# Designing a minibinder against a bacterial MPN domain-containing protein

Target, an MPN domain-containing protein: MIKIPKKIIEEIAGHARDEAPLEACGYLAGKENEVLELYRMRNIDQSSEHFSFAPKEQFGVVKKVRVMGLELIAVYHSHPATSARLSSEDIRLALDPKTIYVIHSLLNNETKAFKVIEGKIINETIL

Starting binder, 65 residues in four helices: MKTVKDILKKYGVSNGYVFAHLDKQLEDGRLTLEEQEELLEEFKDDEDYEVMLAVFKAFEEKKKQ

Co-folded model of the target and the binder:
């Protein structure tokens, strides 16, 4: 399970709307599976179907989170036109079973969370 | 050939997605050697320095094949 305050859920959705029809993306940071901070990040792919972070921006966030005494809990991205589900690319990048993947779909206005453990997608409850 | 998955397992890294994404960025040609050197310098005292270095070395080794 992951605890995401309603304000942060709304910010993910807002970011998705702001970037549509392109994918929005970013990181969620906090403590003990409670999200405390959201980092909007630039999608350098400029794509409606995939995203990439700028390397310096990504590692800048890693350092910020560490300085604040927090940890990265989740990566998020939006689907402007499809449901909230993981792609094969998302699964390929899922090399850390502790990382949570949060997807917001503008198609049906829903936010879902997942883990990937040994290639298997596990639904993660958002509290 | 050493993979990012093998590297993460060896070092016990909690930021595994970050380094998987770094590998993708390298594969996509998104990082110059100069940018790699800049990142290593920024992280020289960071606990992830050795992981980052290993990822960059593995990518260079892969390019030789």
């Amino acid at each position: 399970m992951i605890k995401i305050p309603k304000k942060i859920i709304e910010e993910i959705a807002g970011h998705a709307r702001d970037e549509a029809p392109l994918e929005a993306c970013g990181y969620l940071a906090g403590k003990e599976n409670e999200v405390l901070e959201l980092y909007r990040m630039r999608n350098i792919d400029q794509s409606s179907e995939h995203f990439s972070f700028a390397p310096k921006e990504q590692f800048g966030v890693v350092k910020k989170v560490r300085v604040m005494g927090l940890e990265l809990i989740a990566v998020y991205h939006s689907h402007p036109a499809t449901s909230a589900r993981l792609s094969s690319e998302d699964i390929r990048l899922a090399l850390d079973p502790k990382t949570i993947y949060v997807i917001h779909s503008l198609l049906n206005n829903e936010t879902k969370a997942f883990k990937v453990i040994e290639g298997k997608i596990i639904n993660e409850t958002i509290l | 050939m050493k993979t990012v998955k093998d590297i993460l397992k060896k070092y016990g890294v909690s930021n595994g997605y970050v380094f998987a994404h770094l590998d993708k960025q390298l594969e996509d040609g998104r990082l110059t050697l100069e940018e790699q050197e800049e990142l290593l310098e920024e992280f020289k005292d960071d606990e992830d320095y050795e992981v980052m270095l290993a990822v960059f070395k593995a990518f260079e080794e892969k390019k030789k094949q």

The target site offers nonpolar surface at P55, F59 and V62, and around Y27, V75, L93 and L95. Its charged residues include D45, E89, K63 and R66. Binder helix 2 lies across this site. All structures and binding outcomes here are computed, not measured.

## Step 1: K24W/Q25L

Problem: What happens when K24W/Q25L makes helix 2 more hydrophobic?

Solution: Predicted affinity barely moves. W24 adds packing against target E89 and R92, and L25 still meets target P55. Lost hydrogen bonds to target S52 and F53 may offset any gain.

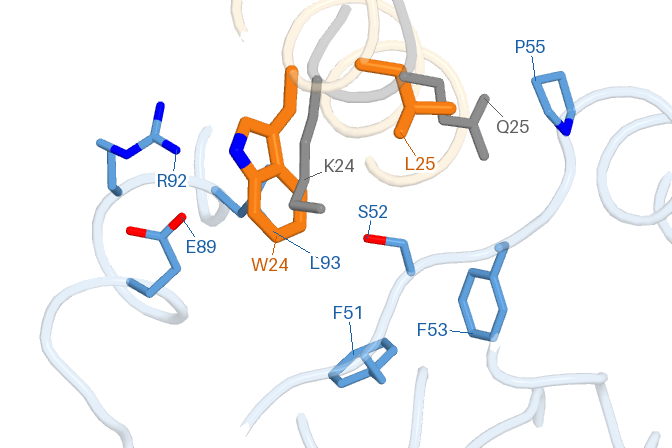
K24W/Q25L near target S52, P55 and E89, with old side chains gray, new ones orange and target residues blue. Only one of the repeated predictions is pictured each time, with dashes for its possible hydrogen bonds; the text follows the consensus of the predictions, so the two can differ.

## Step 2: F43Y/E47P

Problem: Does F43Y/E47P, in helix 3 and the following loop, matter?

Solution: Predicted binding is much the same. Y43 keeps target F59 but leaves V62 and K63, while P47 touches target R66 without the former salt bridge, which appears dispensable.

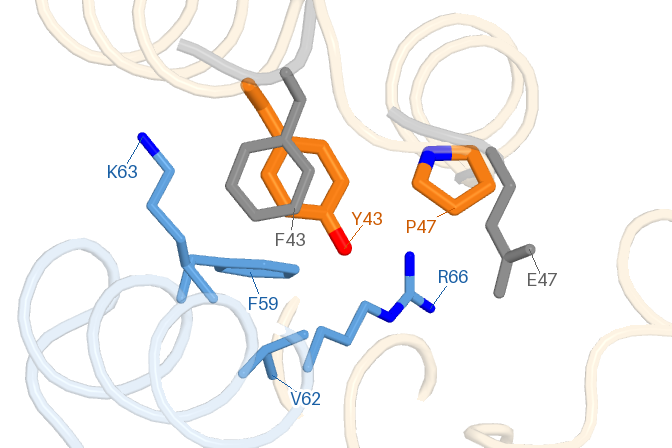
F43Y/E47P beside target F59, V62, K63 and R66.

## Step 3: A20K/Q25R

Problem: How do the positive charges of A20K/Q25R suit helix 2?

Solution: Predicted affinity falls sharply, and the binder cannot be placed reliably. A20 normally sits against target L93 and L95, where lysine may fit poorly, though Q25R could also contribute.

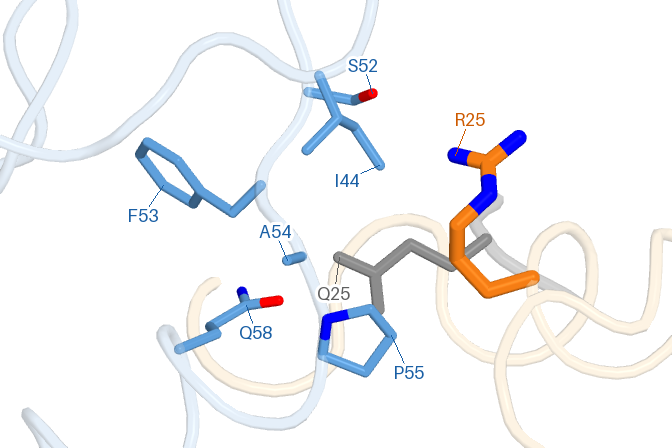
Q25R with target F53, P55 and Q58.

## Step 4: H21Q/Q25V

Problem: What does H21Q/Q25V do on adjacent turns of helix 2?

Solution: It is predicted to boost binding and enters the working design. Q21 preserves histidine's hydrogen bond to the target F53 backbone, while V25 gives up its own and offers nonpolar surface to target P55. Binder K24 gains bonds to target D45 and F51, so the benefit may be partly indirect.

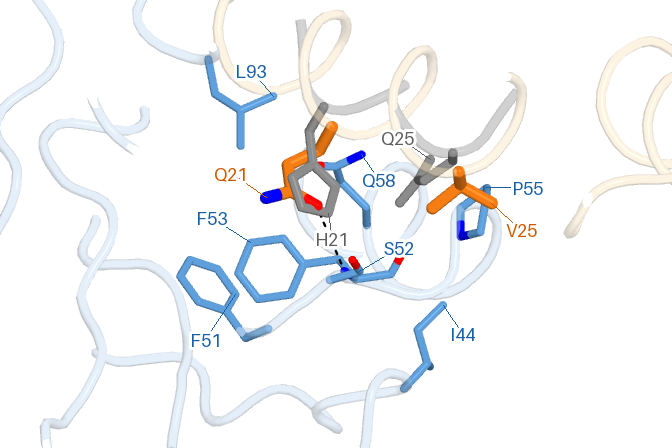
H21Q/Q25V near target F51, F53 and P55.

## Step 5: Y17V/F43W

Problem: Y17V/F43W shrinks a helix 2 residue and enlarges one in helix 3. What follows?

Solution: The variant is predicted to bind worse. V17 cannot reach target L93 and Y101 as tyrosine does, which may outweigh W43's new contact with target V62.

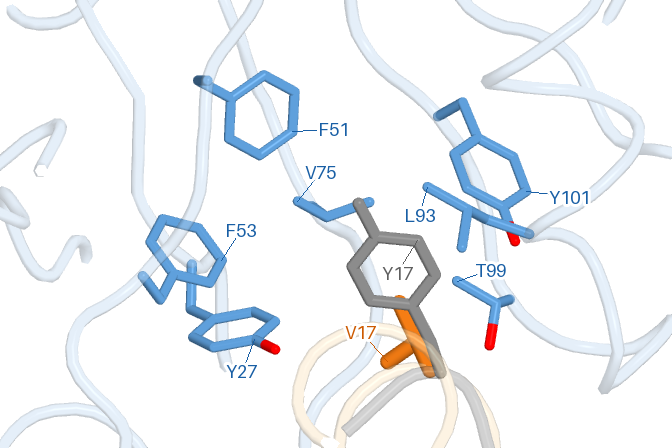
Y17V among target Y27, V75, L93 and Y101.

## Step 6: R30M/L39R

Problem: What if R30M/L39R moves an arginine from a loop to helix 3?

Solution: Predicted affinity falls steeply. M30 loses the salt bridge to target D45 and the hydrogen bond to S52. R39 replaces packing on target P55 and K56 with a potentially repulsive approach to target R42. Either could be responsible.

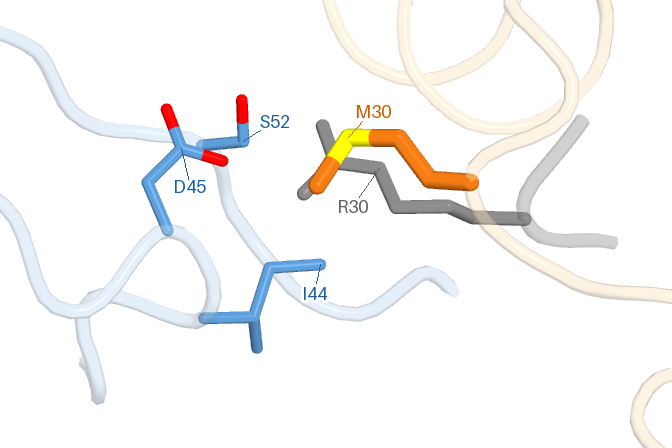
R30M beside target I44, D45 and S52.

## Step 7: K24Q/D46W

Problem: How does K24Q/D46W fare, removing charges from helix 2 and the last loop?

Solution: Predicted affinity holds steady. Salt bridges to target D45, E89 and R66 go, but Q24 retains its hydrogen bonds. W46 lies against target F59, V62 and K63, perhaps compensating.

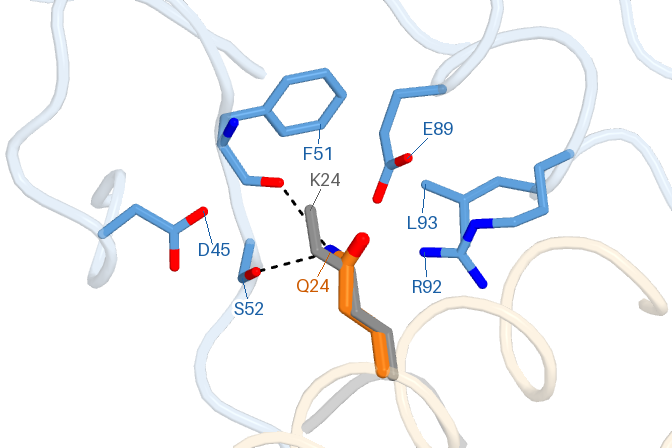
K24Q with target D45, F51, S52 and E89.

## Step 8: L8Y/Y17D

Problem: What comes of L8Y/Y17D, in helices 1 and 2?

Solution: The pair is predicted to diminish binding greatly. D17 makes new hydrogen bonds but abandons target Y27, V75 and L93, and burying its charge is probably costly. Binder position 8 also shifts from target L95 to D96.

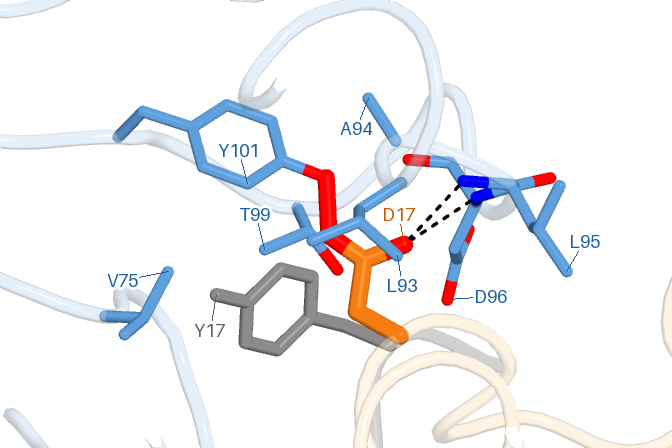
Y17D among target V75, L93, D96 and Y101.

## Step 9: G16A/L31F

Problem: G16A/L31F adds bulk to helix 2 and the following loop. Does binding respond?

Solution: Little change is predicted. A16 rests more fully against target L95 and D96, and F31 takes over leucine's contact with target P55. Both positions seem to have room.

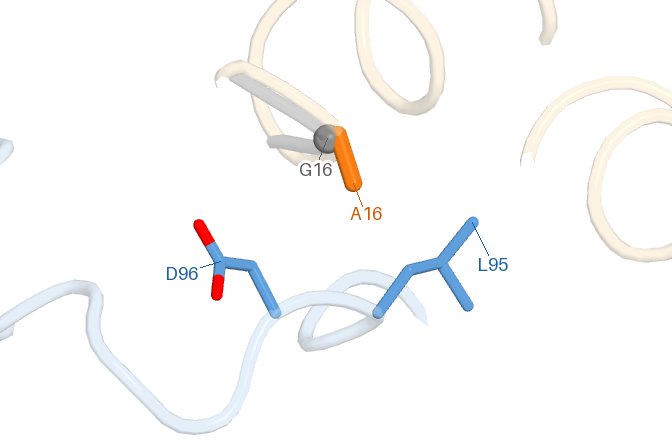
G16A beside target L95 and D96.

## Step 10: L22V/L39W

Problem: What happens when L22V/L39W redistributes bulk between helices 2 and 3?

Solution: The design is predicted to bind far worse. Both positions lose target P55, and binder V18 loses target F59, which W39 now touches. The new shapes may disrupt packing across this patch.

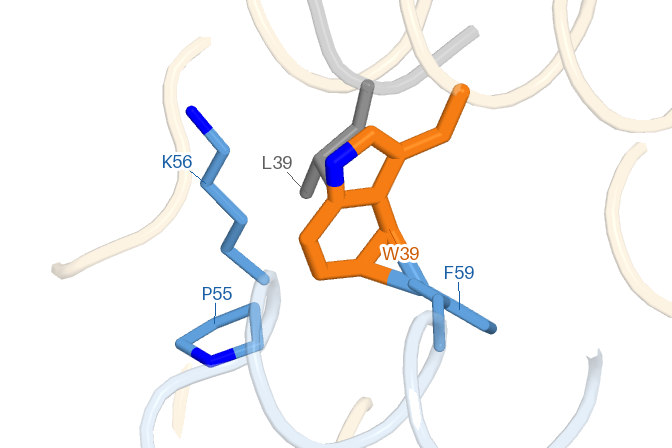
L39W near target P55, K56 and F59.

## Step 11: K24R/F43A

Problem: K24R/F43A keeps a helix 2 charge and removes a helix 3 ring. What results?

Solution: Predicted affinity stays level. R24 reproduces lysine's salt bridges and hydrogen bonds. A43 loses target F59 and only grazes K63, suggesting the ring is not essential.

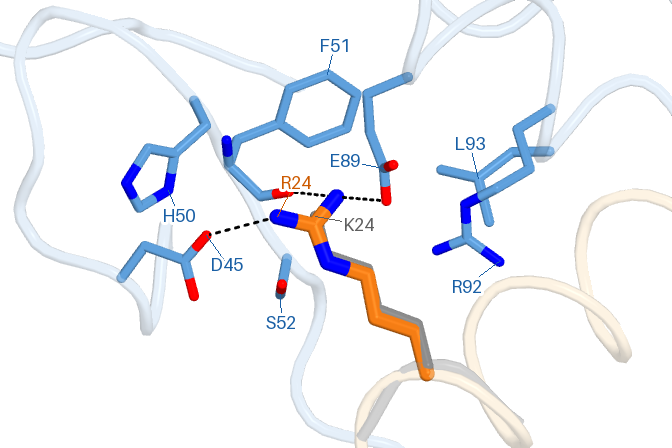
K24R with target D45, S52 and E89.

## Step 12: T32S/D48Y

Problem: How does T32S/D48Y, in a loop and helix 4, compare?

Solution: Predicted affinity rises, and both mutations join the working design. Y48 trades a salt bridge with target R66 for packing against V62 and R66, whose long side chain can support a ring. Binder position 32 has no steady target contact, but its contribution is not tested separately.

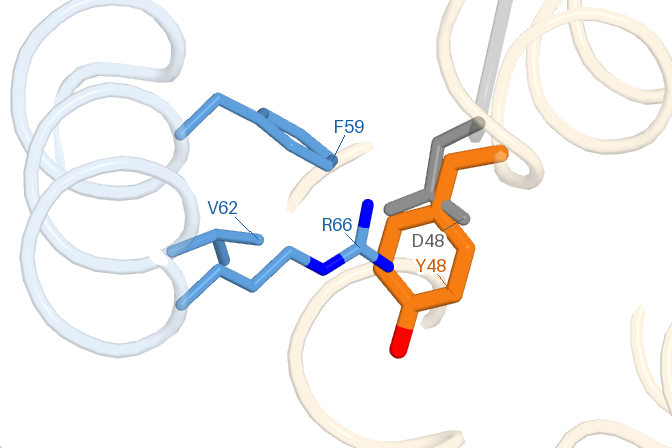
D48Y beside target F59, V62 and R66.

## Step 13: G12K/L31F

Problem: What do the loop mutations G12K/L31F do?

Solution: They leave predicted binding about where it is. K12, like glycine, finds no lasting target partner. F31 keeps target P55 and adds K56 without evident benefit.

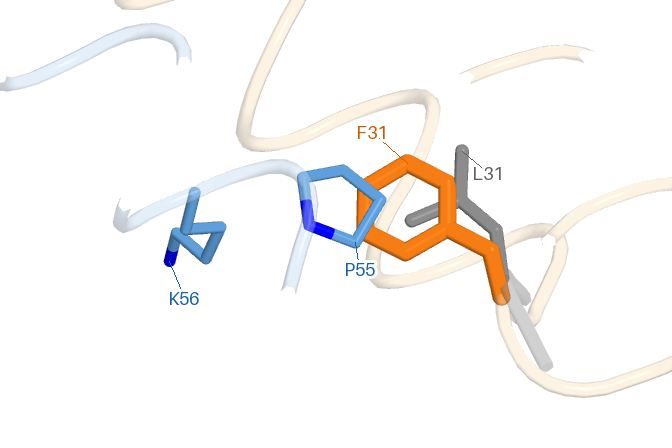
L31F near target P55 and K56.

## Step 14: Y17L/F43E

Problem: What if Y17L/F43E replaces rings in helices 2 and 3?

Solution: Predicted affinity falls a long way. L17 loses target L93 and Y101, as valine does, suggesting that hydrophobicity alone is insufficient here. E43 forms a salt bridge with target K63 but leaves F59, and may share the cost.

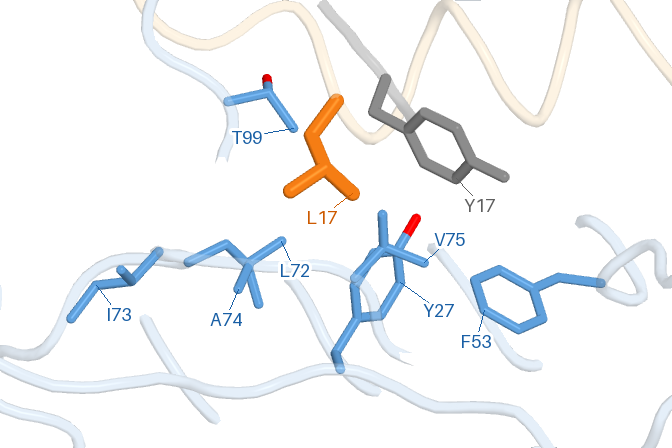
Y17L among target Y27, A74, V75 and T99.

## Step 15: R30P/Y48F

Problem: Where does R30P/Y48F, in a loop and helix 4, lead?

Solution: It is predicted to diminish binding severely. P30 loses target I44, D45 and S52, while F48 keeps target V62 but loses R66. The parallel with R30M suggests that this charge matters, though neither step isolates it.

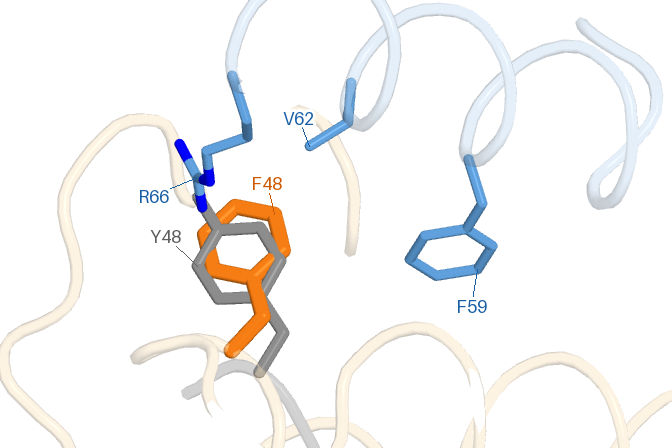
Y48F with target F59, V62 and R66.

## Step 16: L8F/M52W

Problem: How do the aromatics of L8F/M52W suit helices 1 and 4?

Solution: This variant is predicted to bind much worse. W52 adds target V62, but F8 moves from target L95 to D96, and binder G16 loses its hydrogen bond to D96. The larger residues may displace helix 2.

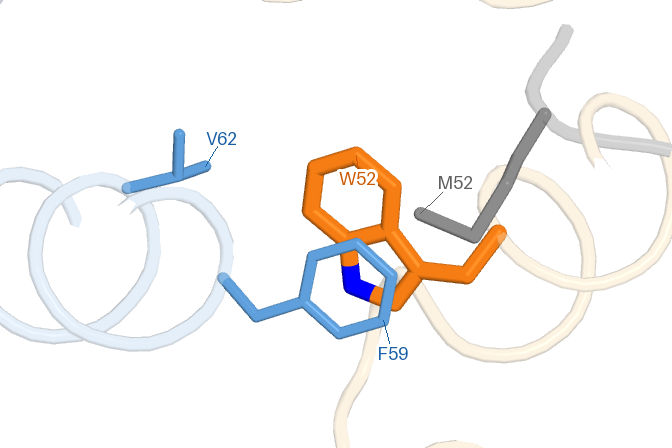
M52W beside target F59 and V62.

## Step 17: R30K/F43Y

Problem: What follows from R30K/F43Y, in a loop and helix 3?

Solution: Predicted affinity is essentially unchanged. K30 loses target I44 and S52 but keeps the D45 salt bridge, which may suffice. Y43 adds hydrogen bonds to the target backbone at F59 and G60.

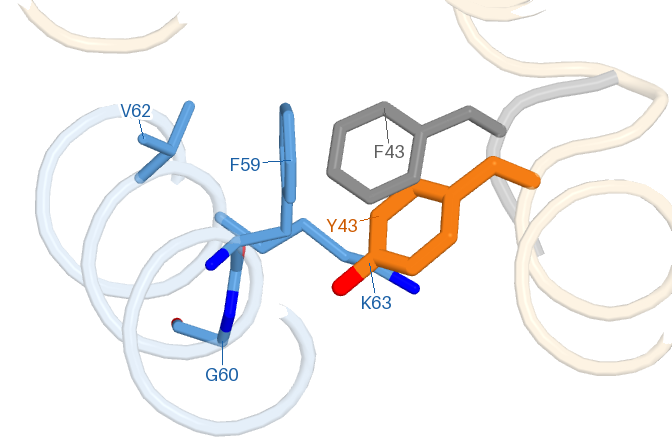
F43Y near target F59, G60 and K63.

## Step 18: S14D/R30K

Problem: Does the loop pair S14D/R30K shift the balance?

Solution: No clear shift is predicted. D14 turns a contact with target K98 into a salt bridge, perhaps too exposed to add much, and K30 again pairs with target D45.

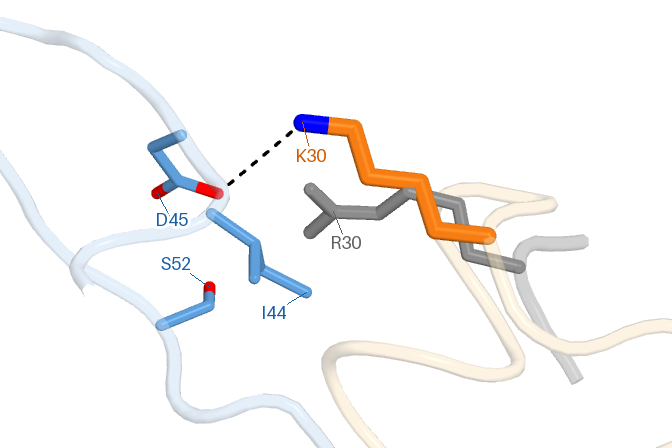
R30K with target I44, D45 and S52.

## What this target wants

The best design carries H21Q/Q25V/T32S/D48Y and is predicted to bind better than the start: MKTVKDILKKYGVSNGYVFAQLDKVLEDGRLSLEEQEELLEEFKDDEYYEVMLAVFKAFEEKKKQ

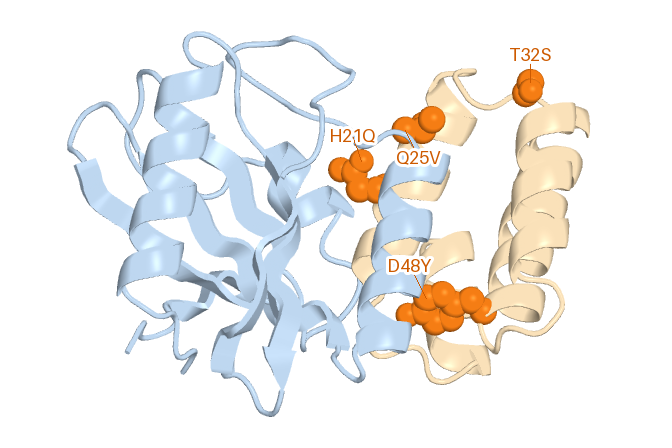
The final complex, with the target pale blue, the binder pale orange and mutated side chains as orange spheres.

The predictions favor an interface centered on binder helix 2, although paired mutations make each assignment an inference. Binder Y17 spans target Y27, V75, L93, T99 and Y101, with small A20 nearby. Binder Q21 bonds to the target F53 backbone, and nonpolar L22 and V25 cover target P55. Beyond this helix, the predictions favor a positive residue at binder position 30 facing target D45, leucines at 8 and 39, and tyrosine at 48 against target V62 and R66.

Binder positions 24, 31 and 43 appear more forgiving. The predictions argue against smaller residues at 17 or 22, lysine at 20, losing the charge at 30, aromatics at 8, arginine at 39, and tryptophan at 39 or 52.